# Nanobody design against the endoribonuclease YoeB

Target, bacterial endoribonuclease YoeB: MPKVLLSARAFNDFMYWAHNDRKILDKINALLNDIERNGVMNGIGKPERLKHEEGYSRRINDEHRMIYKMKGDVIAVKSCKGHYEDK

Starting nanobody, numbered sequentially along the chain, as is the target: QVQLQESGGGLVQAGGSLRLSCAASGSTSRIASMGWYRQAPGKEREFVATIISSGKIYYADSVKGRFTISRDNAKNTVYLQMNSLKPEDTAVYYCAVAVAVEDDEDEFLLYWGQGTQVTVSS

Modelled complex:
């Protein structure tokens, strides 16, 4: 199991998915496990480095992305609902 | 830090019941959610149920009506009462606890238990 830190936004996004679409929540957990196994730039969900800030993205589906960074071996999730627009 | 102690798994016939427990100890004053996930052999981990600090409860559709999550706040313990068990419920069940970071209430650290095996025979 990966070590995970959630921002307040990410925690609320998790609860939103727990309420509204548990398959999305399961996909997010698969992405977290994949990051632990394959690192930040390899694996499922079209890994990308953010253009204008520290961090990475993984695609959840056409509409939603998981935005995160690494703090040592901890996956620090910034958000996991909506389409992130790099500033 | 938070330590999690899971118990209550085992072997049961289809139609039977089990009750899982997960006791949290350590820095537990800031628990935001307590819940359960499961992982069957060869599959990814899936959501089962969670209860948040407000008392709101969420279930996966596959367990709704059969499983009941509850929390004893005095003991910082979450329970999963599993009734009408089916062979497809066979999995390792993991306790998951989100704890607000002490000096930063805008962040939550997710802790996982070691897992407890539930096996439902047909």
């Amino acid at each position: 199991m990966p070590k995970v830190l959630l921002s307040a936004r990410a925690f609320n996004d998790f609860m939103y998915w727990a309420h509204n679409d548990r398959k999305i929540l399961d996909k997010i957990n698969a992405l977290l496990n994949d990051i632990e196994r394959n690192g930040v730039m390899n694996g499922i969900g079209k890994p990308e480095r953010l253009k204008h800030e520290e961090g990475y993205s993984r695609r959840i589906n056409d509409e939603h992305r998981m935005i995160y960074k690494m703090k040592g071996d901890v996956i620090a999730v910034k958000s996991c609902k909506g389409h992130y627009e790099d500033k | 830090q938070v330590q999690l102690q899971e118990s209550g798994g085992g072997l049961v016939q289809a139609g039977g019941s089990l009750r899982l427990s997960c006791a949290a100890s350590g820095s537990t004053s800031r628990i935001a959610s307590m819940g359960w996930y499961r992982q069957a052999p060869g599959k990814e981990r899936e959501f089962v149920a969670t209860i948040i600090s407000s008392g709101k409860i969420y279930y996966a559709d596959s367990v709704k009506g059969r499983f009941t999550i509850s929390r004893d706040n005095a003991k910082n313990t979450v329970y999963l009462q599993m009734n009408s068990l089916k062979p497809e419920d066979t999995a390792v069940y993991y306790c998951a606890v989100a704890v607000a970071v002490e000096d930063d209430e805008d962040e939550f650290l997710l802790y996982w238990g070691q897992g407890t095996q539930v096996t439902v025979s047909s």

Every structure and binding outcome described here was computed, not measured.

Trial 1. The binder edits were Ser33→Arg in CDR1 and Tyr59→Phe in CDR2. Ser33 had rested against target Phe11, and Tyr59 had a backbone hydrogen bond with target Arg22. The variant was a poorer predicted binder than the starting design, which remained the current lead. It could not be placed reliably on the target. A long, charged arginine may have been awkward beside Phe11, though the edits were not separated.

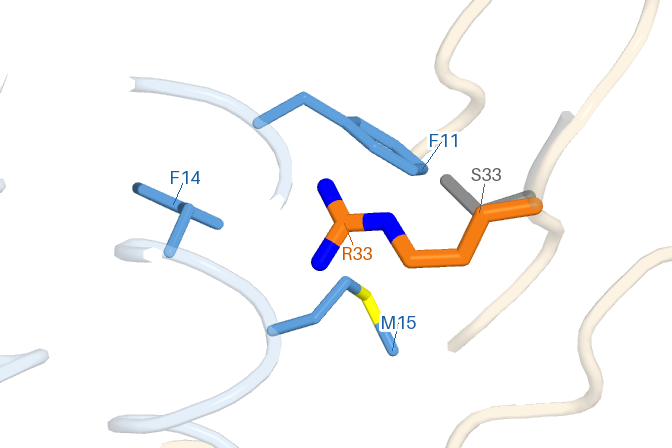
Ser33→Arg near target Phe11, Phe14 and Met15, with the old side chain in gray, the new one in orange and target residues in blue. In every panel, a dashed line is a polar contact in that particular model; some don't hold up in repeat predictions, and the text doesn't count them.

Trial 2. Tyr58→Met in CDR2 accompanied Glu107→Leu and Leu109→Asp in CDR3. Tyr58 had lain against target Ala18 and His19, while Glu107 and Leu109 both touched target Leu5. This design was predicted to bind far worse, and its position was uncertain. One possible cost was putting a carboxylate where leucine had made a nonpolar contact.

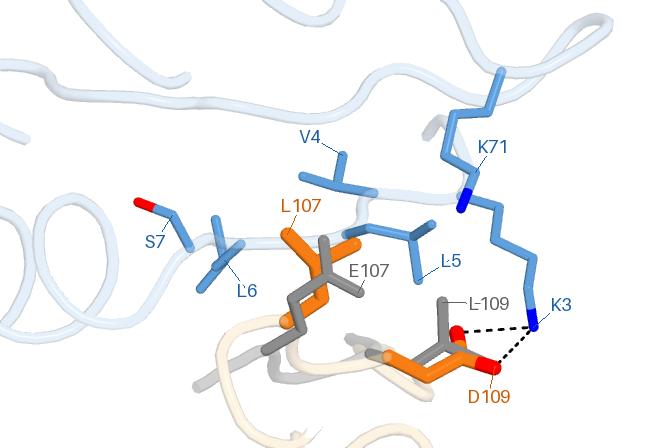
Glu107→Leu and Leu109→Asp beside the target stretch from Lys3 to Ser7, with Lys71.

Trial 3. Ser33→Tyr and the CDR3 edit Ala98→Glu enlarged two small residues that both touched target Phe11. Binding was predicted to be much weaker, and no dependable arrangement emerged. Crowding by tyrosine or burial of a negative charge beside the target's ring could have been responsible.

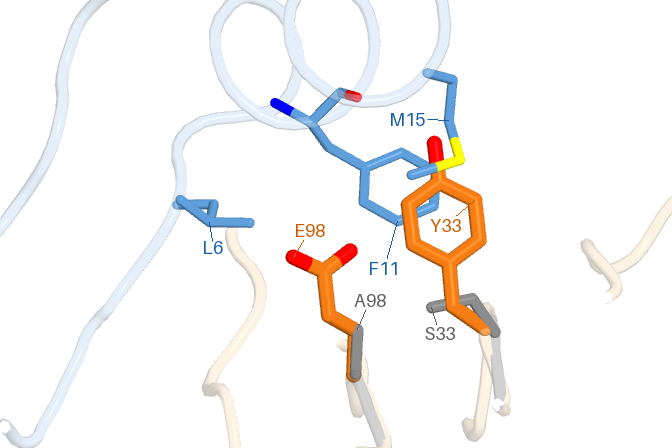
Ser33→Tyr and Ala98→Glu, laid onto the earlier design's pose, near target Leu6, Phe11 and Met15.

Trial 4. Leu109→Ile and Leu110→Ile changed neighbors in CDR3. Leu109 had contacted target Leu5, and Leu110 had both packed against target Val4 and paired with its backbone. The result was a poorer predicted binder with an unresolved placement. Isoleucine is as hydrophobic as leucine but branches nearer the backbone, so shape may have mattered.

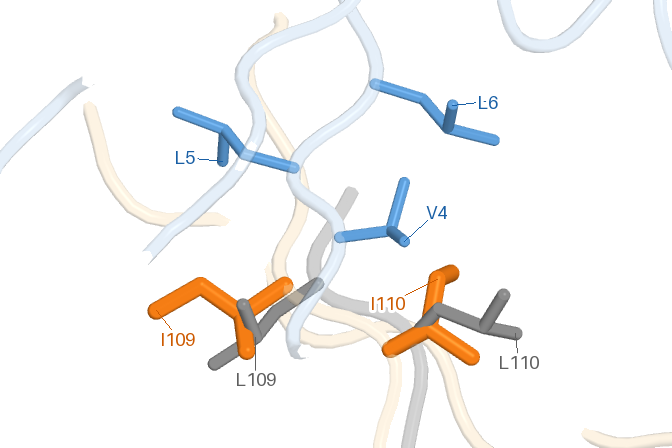
Leu109→Ile and Leu110→Ile with target Val4, Leu5 and Leu6.

Trial 5. Lys56→Gln replaced a CDR2 residue that grazed target His19, and Leu109→Tyr replaced one lying on target Leu5. Predicted binding was about the same, so neither edit was kept. Tyr109 still covered Leu5, suggesting room for a ring, while Gln56 made no lasting contact. Near target Arg22, binder Ala60 gained packing and Tyr59 lost its hydrogen bond. Binder Glu46 also approached the similarly charged target Asp26.

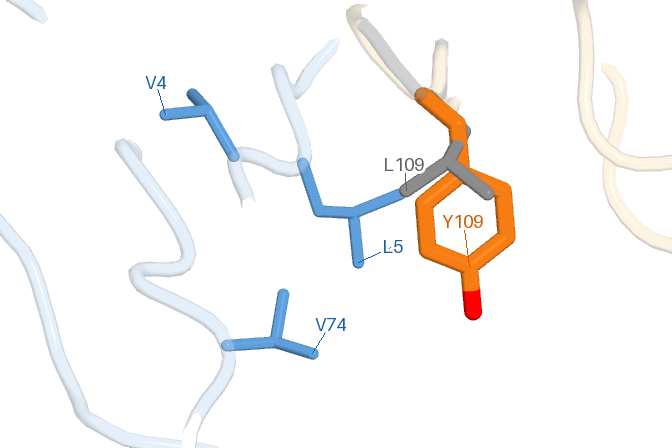
Leu109→Tyr with target Val4, Leu5 and Val74.

Trial 6. The CDR3 edits were Asp106→Thr and Leu110→Arg. The old residues had paired backbone to backbone with target Ala8 and Val4, respectively, and Leu110 had also packed against Val4. The variant was predicted to bind more tightly and became the current lead. Both backbone pairings survived, and Arg110 traded the packing for a hydrogen bond to target Asn29. That long polar reach plausibly helped, although Thr106 may have contributed. The gain came despite binder Glu46 nearing target Asp26, Tyr59 losing its bond to target Arg22, and Tyr94 leaving target Met1.

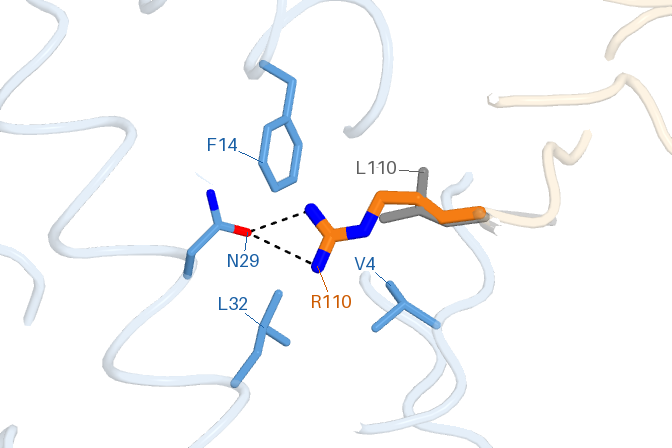
Leu110→Arg among target Val4, Phe14, Asn29 and Leu32.

Trial 7. Tyr58→Arg altered the contact with target Ala18 and His19, while Glu105→Gly removed a CDR3 side chain that brushed target Ala8. This was a much poorer predicted binder than the current lead, with no trustworthy placement. Arginine may have been repelled by nearby target Arg22, or glycine may have loosened the loop.

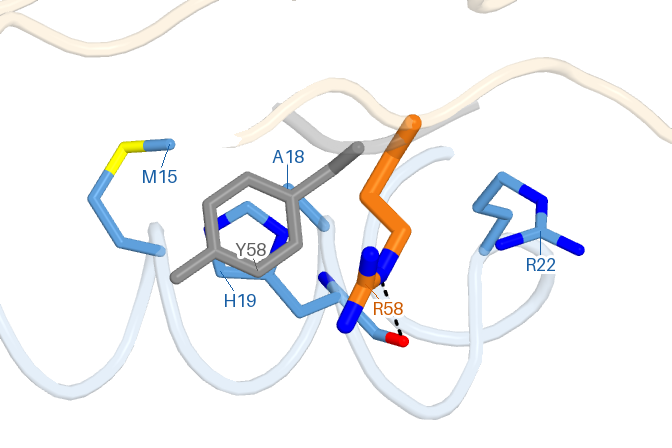
Tyr58→Arg with target Met15, Ala18, His19 and Arg22.

Trial 8. Thr106→Asp, Glu107→Leu and Phe108→Tyr changed consecutive CDR3 residues. Thr106 had paired with the backbone of target Ala8, and Glu107 had touched target Leu5. Phe108 had paired with the backbone of target Leu6 and packed against Ala8 and Phe11. The design was predicted to bind far more weakly, and its orientation was unclear. Tyrosine's hydroxyl may have lacked room or a partner in this nonpolar spot, but the other edits could also have hurt.

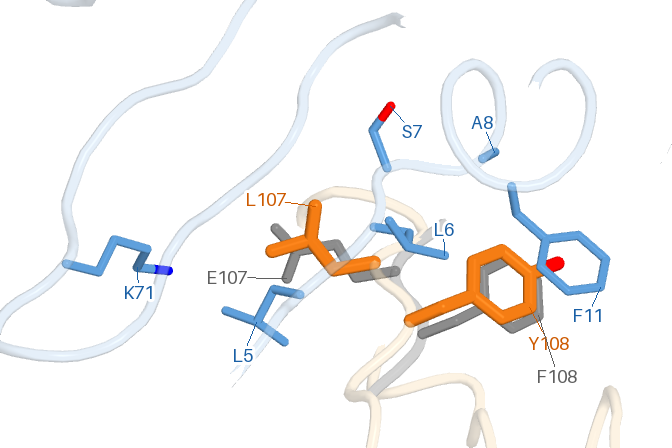
Phe108→Tyr and Glu107→Leu with target Leu5 to Ala8, Phe11 and Lys71.

Trial 9. Tyr58→His, Glu107→Asp and Phe108→Trp were combined. Tyr58 had met target Ala18 and His19, Glu107 target Leu5, and Phe108 target Leu6, Ala8 and Phe11. The combination was predicted to bind much worse and found no convincing position. Tryptophan may have been too large for the space phenylalanine filled, though its effect was not isolated.

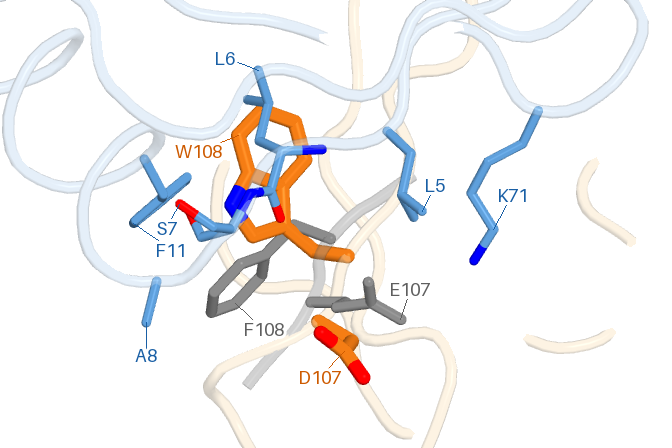
Phe108→Trp and Glu107→Asp, laid onto the earlier design's pose, with target Leu5 to Ala8, Phe11 and Lys71.

Trial 10. Ala32→Val in CDR1 came with Tyr59→Phe and Leu109→Val. Ala32 had sat against target Phe11, Tyr59 had only skimmed target Arg22, and Leu109 had rested on target Leu5. A far poorer predicted binder resulted, and its contacts could not be trusted. Valine may have crowded Phe11 from position 32 or, branching early like isoleucine, fitted poorly at 109.

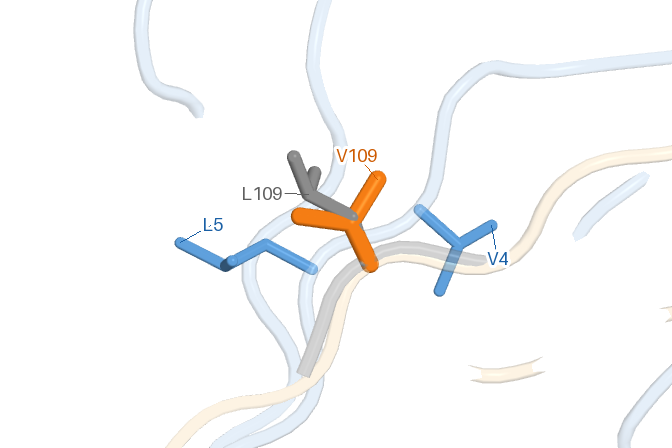
Leu109→Val, laid onto the earlier design's pose, beside target Val4 and Leu5.

Trial 11. Phe108→Asn and Arg110→Ser shortened two CDR3 side chains. Besides their backbone pairings, Phe108 had packed against target Ala8 and Phe11, and Arg110 had bonded to target Asn29. The variant was predicted to bind far more weakly, with no well-defined complex. Asparagine probably could not replace the ring's nonpolar surface, and serine was probably too short to reach Asn29.

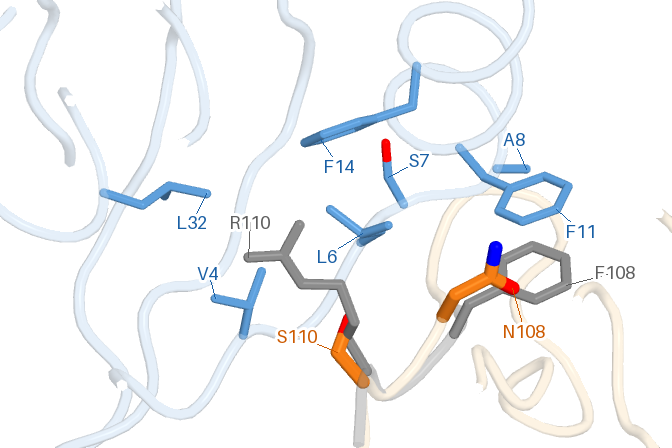
Phe108→Asn and Arg110→Ser, laid onto the earlier design's pose, with target Val4, Leu6 to Ala8, Phe11, Phe14 and Leu32.

Trial 12. The edits were Glu107→Leu, Phe108→Tyr and Arg110→Leu. The old residues had lined the target strand from Val4 to Leu6, with Phe108 also meeting Ala8 and Phe11, and Arg110 reaching Asn29. Predicted binding was much worse, and the placement was again doubtful. Sharing Leu107 and Tyr108 with trial 8 cast suspicion on that pair, but leucine at 110 also gave up the side chain that bonded to Asn29.

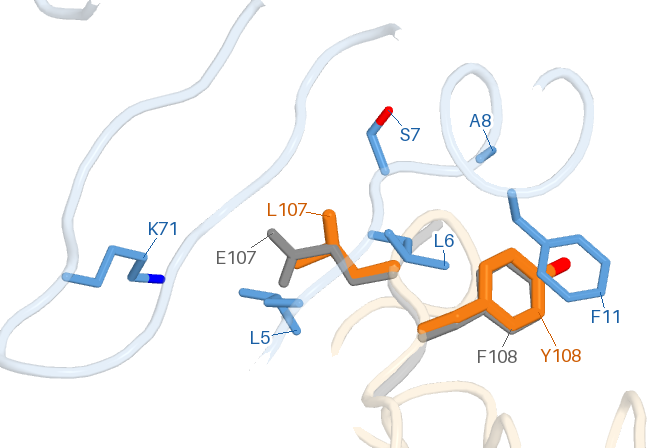
Phe108→Tyr and Glu107→Leu alongside target Leu5 to Ala8, Phe11 and Lys71.

Trial 13. Ser33→Phe and Leu109→Gln changed residues touching target Phe11 and Leu5, respectively. The design was a much poorer predicted binder and could not be positioned with confidence. A large residue at 33 had again accompanied a loss, hinting at limited space, although glutamine also offered Leu5 a less hydrophobic partner.

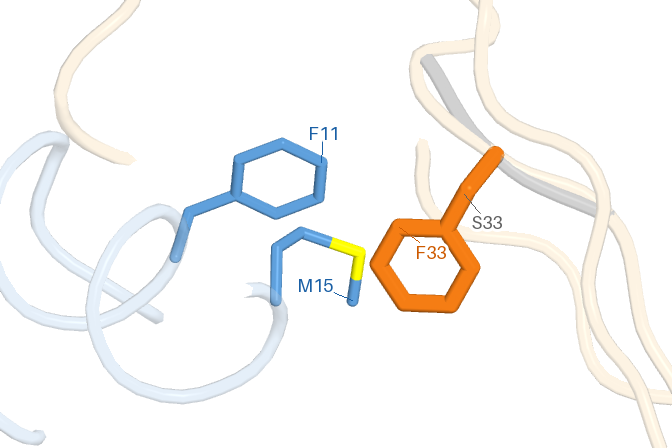
Ser33→Phe, laid onto the earlier design's pose, near target Phe11 and Met15.

Trial 14. Ala98→His and Asp103→Glu both fell in CDR3. Ala98 had touched target Phe11, whereas Asp103 had no persistent contact. This variant was predicted to bind far more tightly, and both edits passed into the current lead. His98 packed against target Leu6, Phe11 and Phe14, while Glu103 still had no steady partner. Histidine was therefore the likelier contributor, though it was not tested alone. Its flat, usually neutral ring seemed to fill a nonpolar space that alanine left open and that charged glutamate may not have suited.

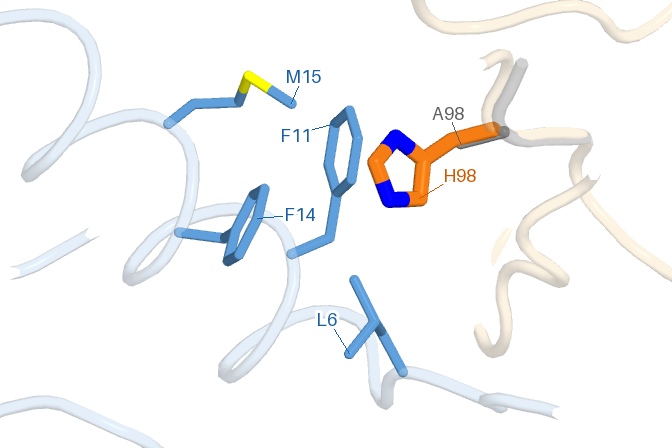
Ala98→His among target Leu6, Phe11, Phe14 and Met15.

Trial 15. Tyr59→His replaced a residue in marginal contact with target Arg22. Arg110→Ile replaced one that paired with and packed against target Val4 and bonded to Asn29. The result was predicted to bind far worse. Ile110 kept the Val4 contacts and added target Leu6, but the Asn29 bond vanished and His98 lost its own contact with Leu6. His59 had no stable partner. The new hydrophobic contact apparently did not repay those losses.

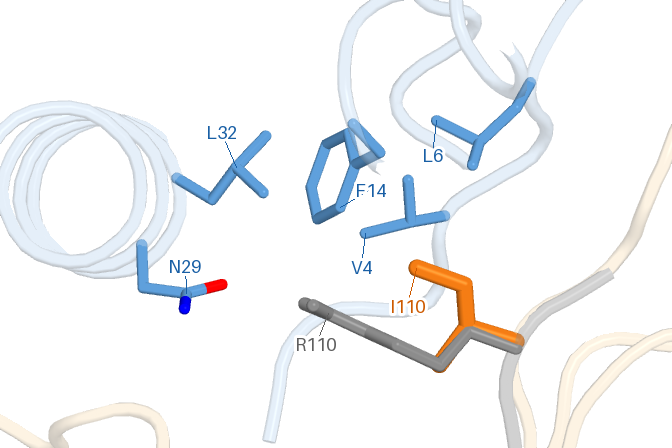
Arg110→Ile with target Val4, Leu6, Phe14, Asn29 and Leu32.

Trial 16. Lys56→Ser and Tyr58→Ala in CDR2 came with Glu102→Asp in CDR3. Only Tyr58 had held steady contacts, with target Ala18 and His19. The variant was a better predicted binder and became the current lead with all three edits. Ala58 kept both contacts, Ser56 grazed His19, and Asp102 stayed clear of the target. Tyr59 regained its backbone hydrogen bond with target Arg22. Smaller side chains may have let CDR2 settle against the helix, but no single edit could be credited.

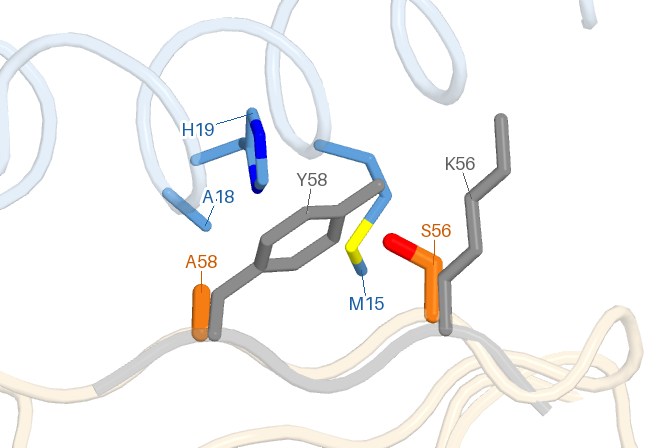
Tyr58→Ala and Lys56→Ser facing target Met15, Ala18 and His19.

Trial 17. Thr50→Ser and Tyr59→Leu were made in CDR2. Thr50 had lightly touched target Met15 and Ala18, and Tyr59 had held the backbone bond to target Arg22. Predicted binding was essentially unchanged, and the current lead stayed. Ser50 kept the same faint contacts, while Leu59 only brushed Arg22. Neither the threonine methyl group nor that hydrogen bond appeared essential.

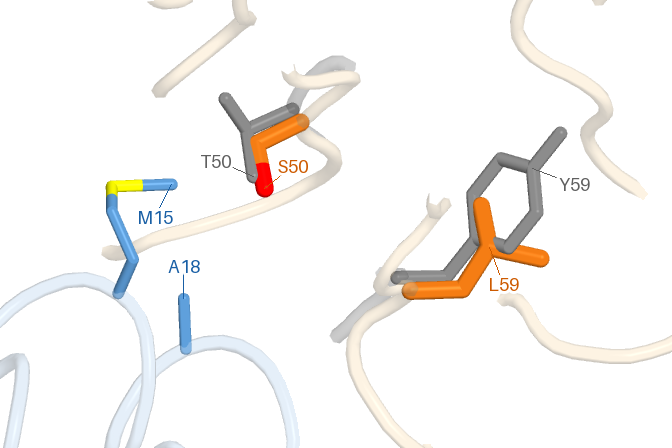
Thr50→Ser and Tyr59→Leu with target Met15 and Ala18.

Trial 18. Ser33→Tyr, Tyr59→Phe and Arg110→Thr were applied together. Ser33 had touched target Phe11, Tyr59 had bonded to target Arg22, and Arg110 to target Val4 and Asn29. The design was predicted to bind much more weakly. Tyr33 spread across target Phe11, Phe14 and Met15, and binder Tyr94 regained target Met1. However, Ile52 lost Met15, and Phe47 and Ala58 lost target Ala18. Phe59 and Thr110 kept their backbone bonds, but the link to Asn29 was gone. That loss, or the new ring displacing its neighbors from the helix, may explain the outcome.

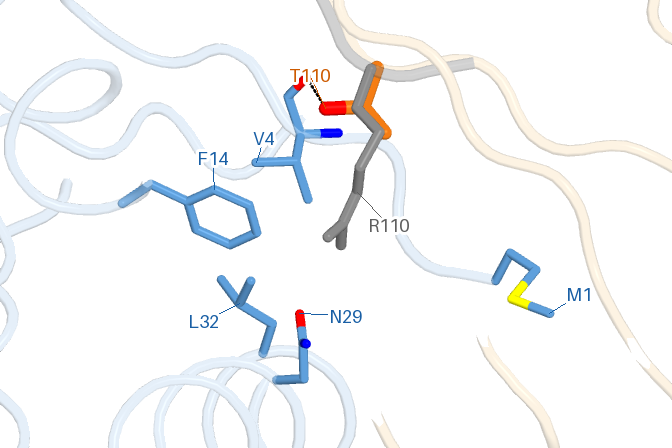
Arg110→Thr with target Met1, Val4, Phe14, Asn29 and Leu32.

Trial 19. Tyr59→Gln changed the residue bonded to target Arg22, and Glu107→Trp the one resting on target Leu5. The variant was predicted to bind about as well as the current lead and was not kept. Trp107 extended across target Leu5, Leu6, Ser7 and Ala76, while Gln59 only grazed Arg22. The contacts did not reveal whether the edits offset each other or both mattered little.

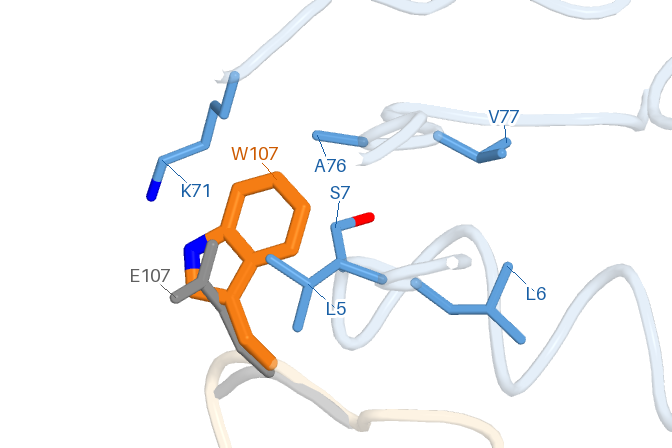
Glu107→Trp with target Leu5, Leu6, Ser7, Lys71, Ala76 and Val77.

The best design came from trial 16. It carried Lys56→Ser, Tyr58→Ala, Ala98→His, Glu102→Asp, Asp103→Glu, Asp106→Thr and Leu110→Arg. It was a far better predicted binder than the start, with a confidently modelled interface.

Final nanobody: QVQLQESGGGLVQAGGSLRLSCAASGSTSRIASMGWYRQAPGKEREFVATIISSGSIAYADSVKGRFTISRDNAKNTVYLQMNSLKPEDTAVYYCAVHVAVDEDETEFLRYWGQGTQVTVSS

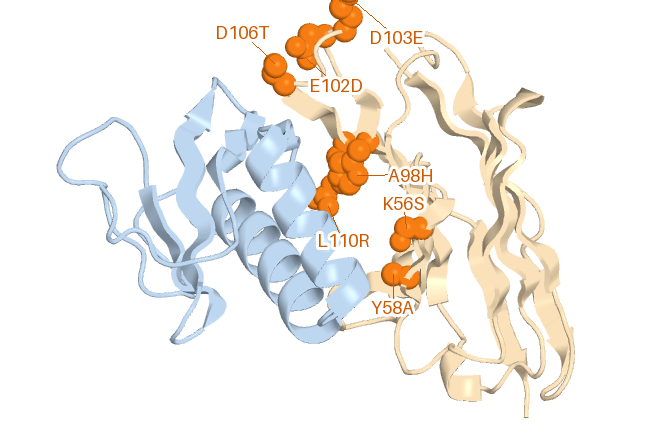
The whole final complex, with the target in pale blue, the binder in pale orange and side chains that differ from the start as orange spheres.

Against YoeB, the predictions favor a CDR3 whose positions 106, 108 and 110 pair with the backbone of target Ala8, Leu6 and Val4. They favor phenylalanine at 108 against target Ala8 and Phe11, a compact ring such as histidine at 98 among target Leu6, Phe11 and Phe14, and arginine at 110 to reach target Asn29. Over target Leu5, leucine or tyrosine served at 109, and glutamate or tryptophan at 107.

Along the target helix, the predictions favor small binder residues at 32 and 33 beside Phe11, and alanine at 58 facing Ala18 and His19. Position 59 tolerated leucine and glutamine. The binder's framework also carried part of the modelled interface, although it was never varied. Phe47 packed against target Ala18, Arg22 and Leu25, while Glu44 and Asp61 formed salt bridges with target Arg37 and Arg22, respectively.

The predictions argue against bulk at 33, negative charge at 98, short or polar aliphatic side chains and isoleucine at 109, and replacing Phe108 or Arg110. Because edits always came in combination, these preferences remain inferences, and extra contacts alone did not ensure better predicted binding.